Substitutions in a minibinder against a metal-sulfur cluster assembly factor

The target was a metal-sulfur cluster assembly factor from Verrucomicrobiota.

Target sequence: MIREEALWEALRRVVDPELGCNIVDLGLVYELECREDRVRVHMTTTNPGCPLEGVLVAGAQQALLSVPGVTEAEVIVVHDPPWHPGLVRPEGWSDLHARD

Starting binder sequence: DRRIEATRKLVRMLLRWVENGGDDIAERTLRNILMIIRRIARRNREAAREIIEIFIEILEILKRESPKYADGIADDLIRELEEIRAKIQ

Structure prediction before any mutation:
Amino acid sequence: MIREEALWEALRRVVDPELGCNIVDLGLVYELECREDRVRVHMTTTNPGCPLEGVLVAGAQQALLSVPGVTEAEVIVVHDPPWHPGLVRPEGWSDLHARD
Amino acid sequence: DRRIEATRKLVRMLLRWVENGGDDIAERTLRNILMIIRRIARRNREAAREIIEIFIEILEILKRESPKYADGIADDLIRELEEIRAKIQ
């Protein structure tokens, strides 16, 4: 059985290259669904039309596929609602300077 | 410094969002931003001054325009930011 916590842990390894913070703490992951061995994620980006969107999508897909039991991972990029910085979790701000 | 630049970018995005009526920000988030500003001030005074000015503007808007922040937290944070600004002159 796939553990939802393992899916979230995997997604936290995906880092936004502009901000250096993981996509979960930036509030970029809008939905996570898991049905048996299939996972679906709705996520967004901080800048619509960002050329690095494909890199983030590929990174998220690979992270989800690395979780034992996952055989299919679908990552859907959405821009409604638009992302805004109020969605950044308190930990996301701290993560920018965590190694100080 | 990439981390300082990331902070500057996020704070500017936050200002634009607040200028357009955004106010759904946790008090803990505001305090974390203050903590980050203190850390930046030890390493790069110029960057800290810039970020302080932007964050004070954010807090002034929230204080004036959001019922959520009428209770004095914005005033407290502005006071702390003014103290940091004075020390790094």
């Amino acid at each position: 059985m796939i553990r939802e916590e393992a899916l979230w842990e995997a997604l936290r390894r995906v880092v936004d290259p502009e901000l250096g913070c993981n996509i979960v703490d930036l509030g970029l992951v809008y939905e996570l669904e898991c049905r048996e061995d299939r996972v679906r994620v709705h996520m967004t980006t901080t800048n619509p039309g960002c050329p690095l969107e494909g890199v983030l999508v590929a990174g998220a897909q690979q992270a989800l596929l690395s979780v034992p039991g996952v055989t299919e991972a679908e990552v859907i990029v959405v821009h409604d609602p638009p992302w805004h910085p109020g969605l950044v979790r308190p930990e996301g701000w701290s993560d920018l300077h965590a190694r100080d | 410094d990439r981390r300082i630049e990331a902070t500057r970018k996020l704070v500017r995005m936050l200002l634009r969002w607040v200028e357009n009526g955004g106010d759904d920000i946790a008090e803990r988030t505001l305090r974390n931003i203050l903590m980050i500003i203190r850390r930046i001030a030890r390493r790069n005074r110029e960057a800290a001054r810039e970020i302080i000015e932007i964050f004070i503007e954010i807090l002034e808007i929230l204080k004036r325009e959001s019922p959520k922040y009428a209770d004095g937290i914005a005033d407290d944070l502005i006071r702390e930011l003014e103290e940091i600004r004075a020390k790094i002159q």

All structures and binding outcomes reported here were computed predictions, and none was measured.

Round 1. Bearing the I33E substitution, the binder was predicted to bind far less strongly than the starting design, which remained the incumbent. Ile33, in the binder's second helix, had rested against target Trp93. The variant could not be placed reliably on the target, so its contacts were unknown. A likely cause was the cost of burying a carboxylate beside an indole ring, where a hydrocarbon side chain had been.

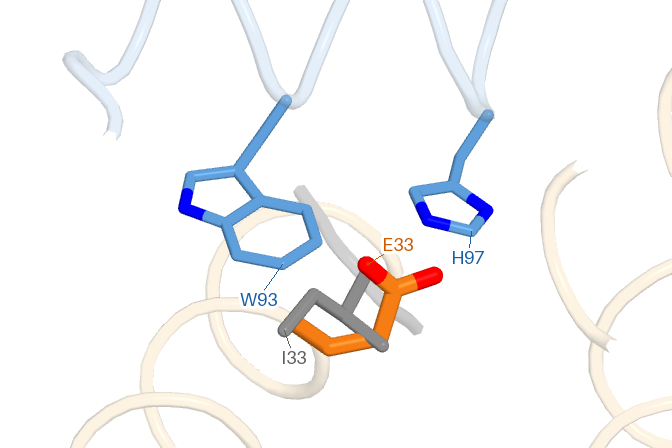
The I33E site near target Trp93 and His97, with the old side chain gray, the new one orange and target residues blue. Here and below, any dashes link polar atoms that lie close in one sampled model; the text goes by what most predictions agree on, which may be fewer bonds.

Round 2. With R3K+R28Y+I36Y, predicted affinity worsened, and the set was dropped. Arg3, in the binder's first helix, had contacted target Leu96 and His97. In the second helix, Arg28 had touched target Pro90 and formed a salt bridge with target Glu91, while Ile36 had lain against target Trp93 and His97. No dependable binding arrangement emerged. Loss of the salt bridge or crowding by Tyr36 could have contributed, but the effects were not separable.

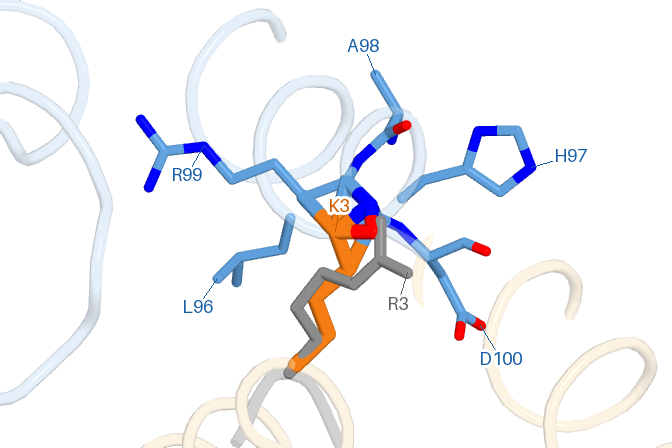
R3K beside the target segment from Leu96 to Asp100.

Round 3. There was reason to expect that L14Y+R39Q+I40V made binding much weaker, and the incumbent stood. Leu14, in the binder's first helix, had fitted against target Pro85 and Trp93. Binder Arg39 had hydrogen-bonded to the backbone of target His97, a residue that binder Ile40 also touched. The variant's placement was uncertain. Tyrosine may have been too bulky for the space beside the two rings, although the shorter side chains at 39 and 40 could also have been responsible.

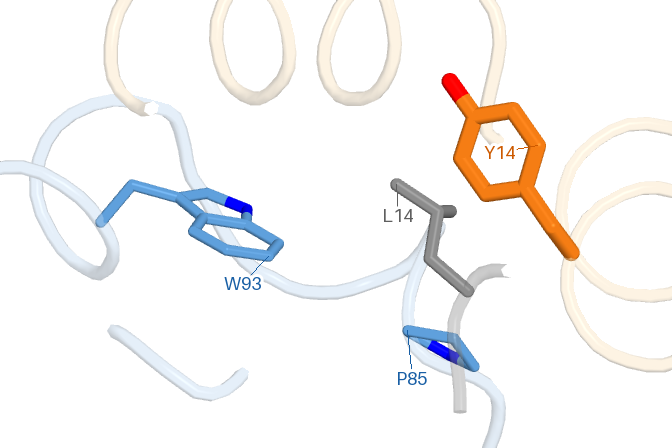
L14Y with target Pro85 and Trp93, the variant overlaid on the earlier design's pose.

Round 4. R2Y+K9F+W17T made the modelled binder bind much worse and was discarded. All three sites lay in the binder's first helix. Arg2 had no consistent contact, Lys9 had paired with target Glu18 and touched Leu19, and Trp17 had covered target His84, Pro85 and Gly86. The model gave no trustworthy complex. Phenylalanine could not supply the salt bridge and threonine offered little of tryptophan's surface, so either change was a plausible cause.

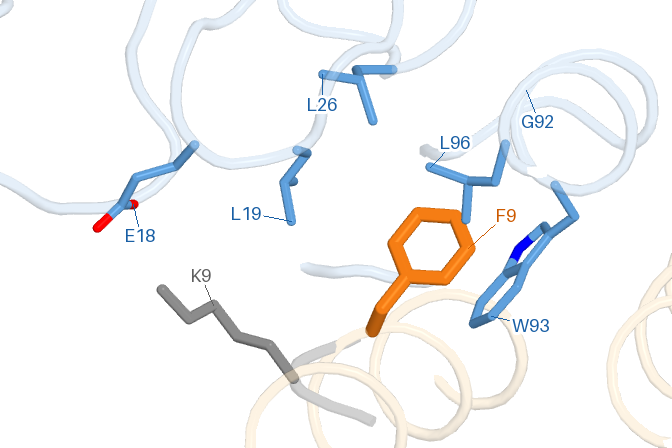
K9F near target Glu18, Leu19, Trp93 and Leu96, the variant superimposed on the earlier design's pose.

Round 5. On introduction of N32T, predicted binding went up sharply, and the variant became the incumbent. Asn32, in the binder's second helix, had hydrogen-bonded to target Ser94 and the backbone of Pro90. Thr32 instead sat against Pro90, and binder Ile25 gained a contact with target Gly86. The original hydrogen bonds were apparently worth little, perhaps because they only replaced bonds to water. Threonine may have let this part of the binder seat more closely.

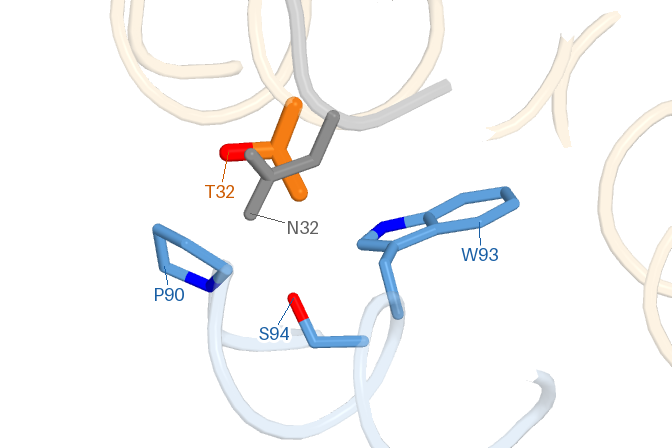
N32T with target Pro90, Trp93 and Ser94.

Round 6. The binder with I4L+V11D+L14M was expected to bind far less avidly than the incumbent and was set aside. In the binder's first helix, Ile4 had only grazed target His97, whereas Val11 had contacted target Trp93 and Leu14 both Pro85 and Trp93. The variant had no well-defined position on the target. Asp11 was a natural suspect because, like Glu33, it put a negative charge beside Trp93, but it was not tested alone.

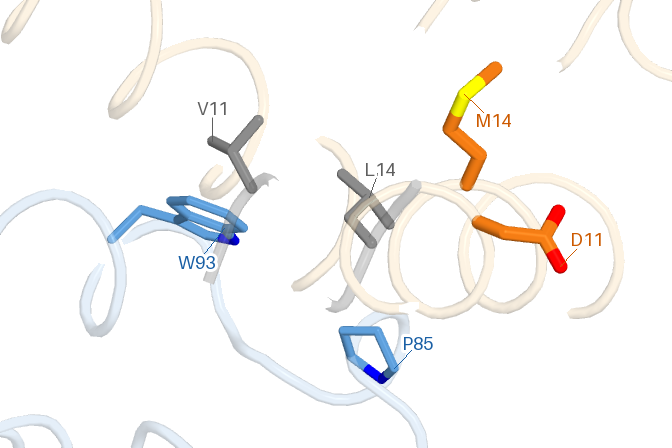
L14M and V11D with target Pro85 and Trp93, the variant laid over the earlier design's pose.

Round 7. Bearing W17Y, the binder bound with about unchanged predicted strength, and Trp17 was retained. Tyr17 kept the tryptophan's contacts with target His84 and Pro85 and added a hydrogen bond to His84, but no longer reached Gly86. Binder Asp24 also came against His84, while binder Ile25 left Gly86. These gains and losses seemed to balance, suggesting that either aromatic ring could serve here.

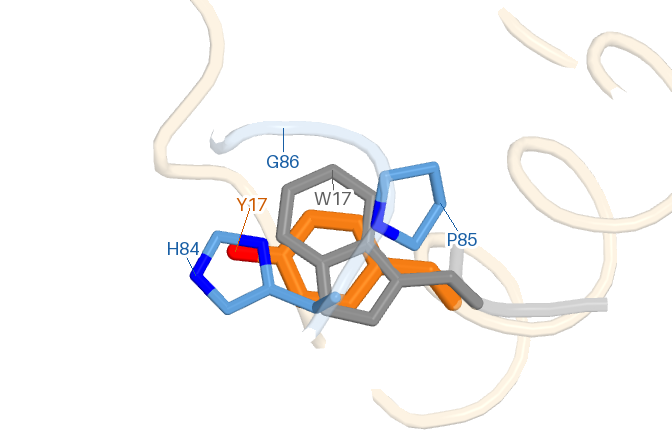
W17Y with target His84, Pro85 and Gly86.

Round 8. With R3I+W17Y+I33L, predicted affinity worsened greatly, and the incumbent was kept. Binder Ile3 still touched target Leu96 and His97 but lacked the salt bridge that Arg3 made with target Asp100 in the incumbent. Tyr17 contacted only target His84, and Leu33 stayed against target Trp93. Binder Met13 and Thr32 gained contacts with Pro85 and Trp93, respectively, but binder Val11 and Leu14 both lost Trp93. Since W17Y alone had been neutral, the lost charge pair or the altered fit around Trp93 was the likelier explanation.

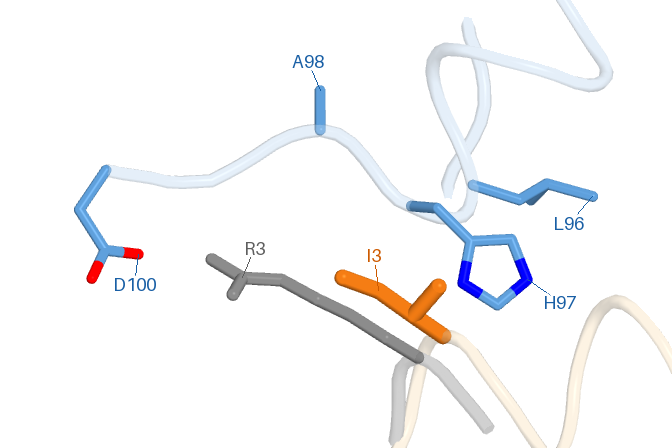
R3I with target Leu96, His97, Ala98 and Asp100.

Round 9. There was reason to expect that L14Q made binding much weaker, and it was not adopted. Binder Leu14 had bridged target Pro85 and Trp93, whereas Gln14 reached only Pro85. Binder Ile25 also lost target Gly86, and binder Thr32 lost target Pro90, undoing the contacts gained in round 5. This single substitution suggested that a polar amide suited the nonpolar site poorly and that the fit at position 14 supported neighbouring contacts.

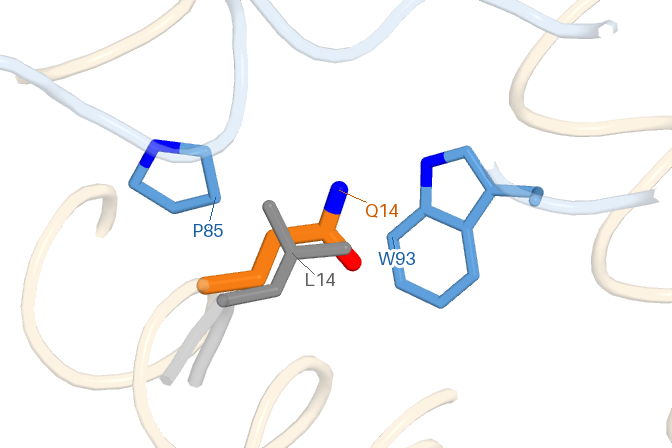
L14Q with target Pro85 and Trp93.

Round 10. V11A+M13I+I33L made the binder bind much worse in the prediction, leaving the incumbent in place. Binder Val11 and Ile33 had both contacted target Trp93, and Met13, in the first helix, had contacted target Trp83. The variant's contacts could not be assigned with confidence. Shortening one neighbour of Trp93 while reshaping another may have loosened the fit, showing that keeping side chains hydrophobic was not sufficient, though no single substitution could be blamed.

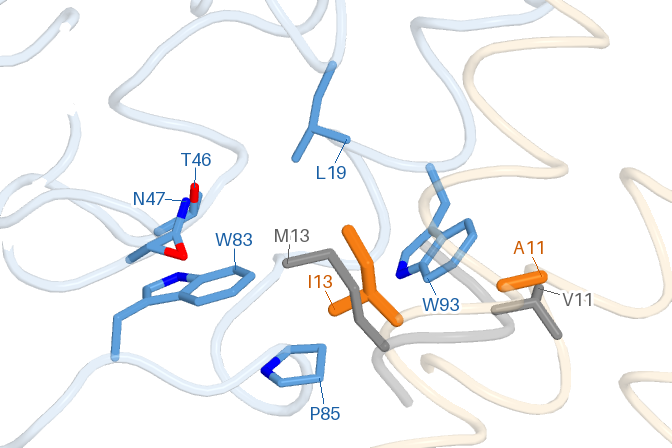
M13I and V11A near target Leu19, Thr46, Trp83, Pro85 and Trp93.

Round 11. With K9R+T32V+R43Q, predicted binding went down steeply, and the set was rejected. Binder Lys9 had only brushed target Glu18 and Leu19 in the incumbent, Thr32 had lain against target Pro90, and Arg43, in the second helix, had paired with target Asp100. No reliable complex was obtained. Gln43 removed a charge partner for Asp100, and Val32 replaced a hydroxyl with a methyl group; either might have mattered.

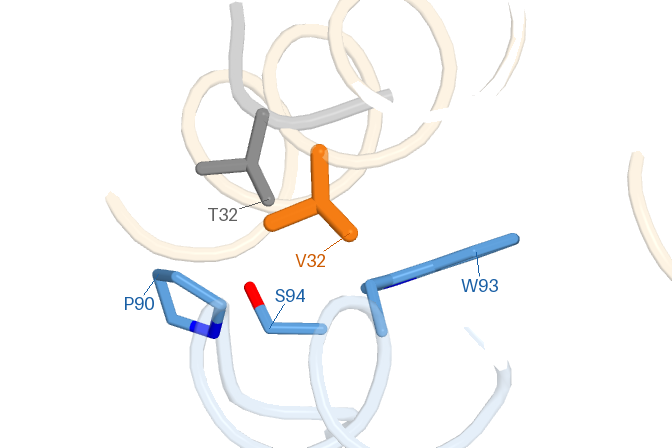
T32V with target Pro90, Trp93 and Ser94, the variant overlaid on the earlier design's pose.

Round 12. The binder with R3N+L14M+I40M was expected to bind far less avidly than the incumbent, which was retained. The substitutions replaced binder Arg3, salt-bridged to target Asp100; Leu14, against target Pro85 and Trp93; and Ile40, beside target His97. The binding arrangement was unresolved. Asparagine was short and uncharged, and methionine more flexible than the branched residues it replaced. The result echoed rounds 6 and 8 without isolating a cause.

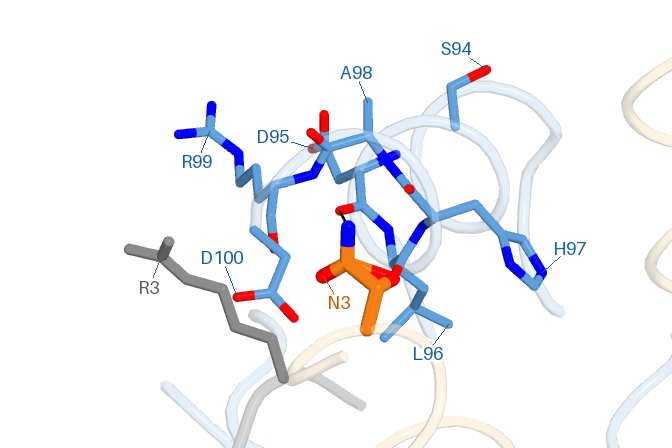
R3N beside the target segment from Ser94 to Asp100.

Round 13. Bearing M35Q, the binder bound with essentially unchanged predicted strength, and Met35 was kept. Neither methionine nor glutamine at this position in the binder's second helix made a persistent contact with the target, which probably explained the indifference.

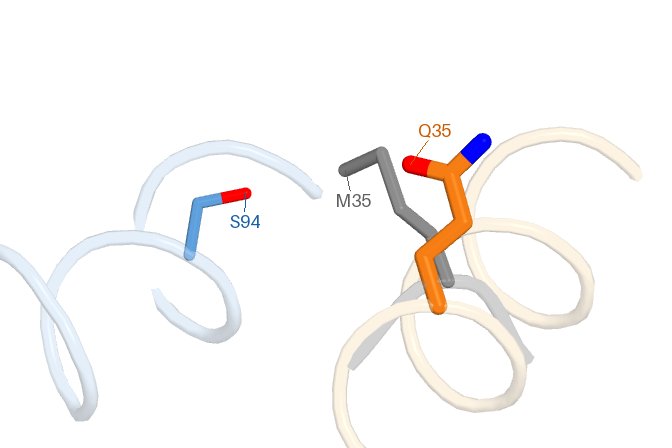
M35Q near target Ser94.

Round 14. With M35R+I36L+R39K, predicted affinity improved, and all three substitutions were carried forward. In the binder's second helix, Arg35 made no consistent contact, and Leu36 met target Trp93 and His97 as isoleucine had. Lys39 lightly touched target His97 and Ala98, where arginine had grazed only His97. Elsewhere, binder Arg2 gained a hydrogen bond to the backbone of target Pro17, the binder Arg3 backbone bonded to His97, and binder Thr32 reached target Ser94. The substituted residues' own contacts explained little, so the benefit may have come from a subtle reseating.

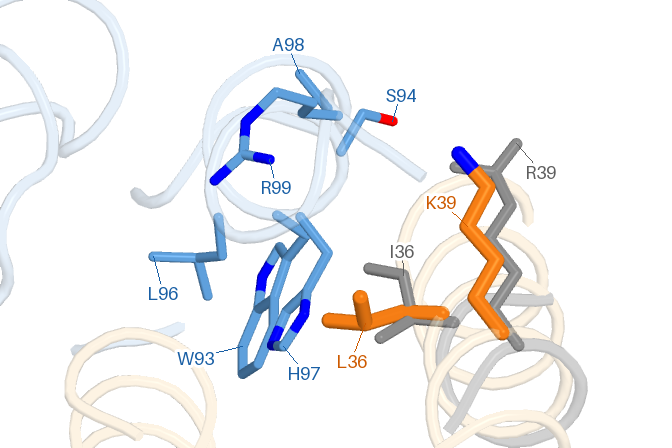
I36L and R39K with target Trp93, Ser94 and Leu96 to Arg99.

Round 15. There was reason to expect that M13I+R28Y+T32Q made binding stronger, and this variant became the incumbent. The binder shifted on the target. Its Ile13 kept methionine's contact with target Trp83 and added Thr46. Tyr28 lay against target Trp93, whereas Arg28 had touched Pro90. Gln32 also met Trp93 and hydrogen-bonded to target His97, replacing threonine's contacts with Pro90 and Ser94. Binder Leu10 gained target Trp83 and Pro85, while binder Arg3 traded its earlier Leu96 and His97 contacts for a hydrogen bond to the His97 backbone. Fuller coverage of the two tryptophans plausibly accounted for the gain. M13I and R28Y had each appeared in a losing set, illustrating how little a combined result revealed about its members.

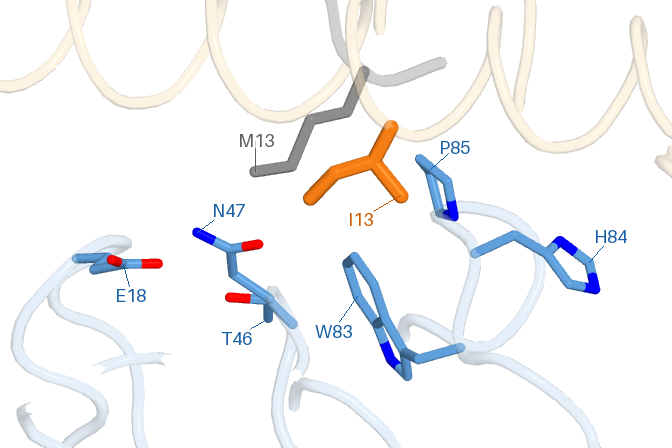
M13I near target Thr46, Trp83, His84 and Pro85.

Round 16. A6I+L14Q+D24N made the modelled binder bind worse and was not kept. Ile6, in the binder's first helix, touched target Leu19 as alanine had. Gln14 preserved leucine's contact with target Pro85, and Asn24, in a binder loop, remained only marginally in touch with target His84. However, binder Ile25 lost target Gly86 and binder Thr29 lost target Trp93. The Gly86 contact had also disappeared with L14Q alone, making Gln14 the most likely cause.

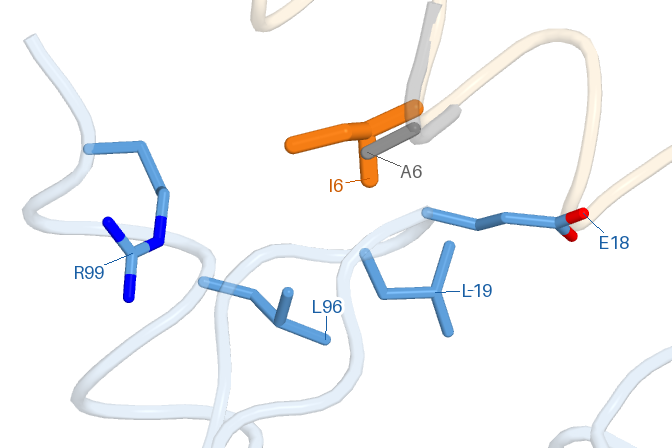
A6I with target Glu18, Leu19, Leu96 and Arg99.

The best design was that of round 15, which differed from the start by M13I+R28Y+N32Q+M35R+I36L+R39K. It was predicted to bind far better than the starting design, with a confidently modelled interface.

Final binder sequence: DRRIEATRKLVRILLRWVENGGDDIAEYTLRQILRLIRKIARRNREAAREIIEIFIEILEILKRESPKYADGIADDLIRELEEIRAKIQ

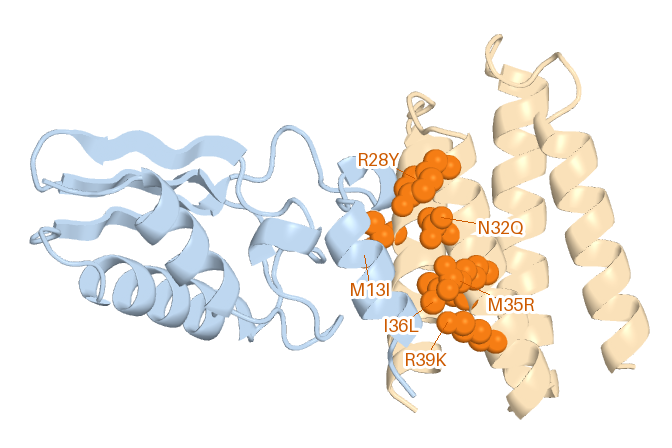
The final complex, with the target pale blue, the binder pale orange and side chains that differ from the start as orange spheres.

Overall, the predictions favored close, uncharged coverage of target Trp93 and the Trp83 to Gly86 segment. Binder Leu10, Tyr28, Thr29, Gln32 and Ile33 surrounded Trp93. Leu10 and Ile13 covered Trp83, Leu14 met Pro85, and Ile25 met Gly86. Binder position 17 accepted either tryptophan or tyrosine against target His84, while binder Ala6, Lys9 and Leu10 covered target Leu19.

Toward the target's C-terminus, the favored design mixed nonpolar contact with hydrogen-bond donors and positive charge. Binder Arg35 and Leu36 lay against His97, Gln32 and Lys39 hydrogen-bonded to it, and binder Arg3 bonded to the His97 and Arg99 backbone and paired with Asp100. At binder position 32, threonine was preferred to asparagine, and glutamine succeeded alongside Ile13 and Tyr28.

The clearest changes to avoid, by these predictions, were glutamate at binder position 33 and glutamine at 14, each strongly unfavorable alone. Every variant that replaced binder Arg3, Val11 or Ile40 also fared worse, but always with other substitutions present, so the case for conserving those residues was less certain.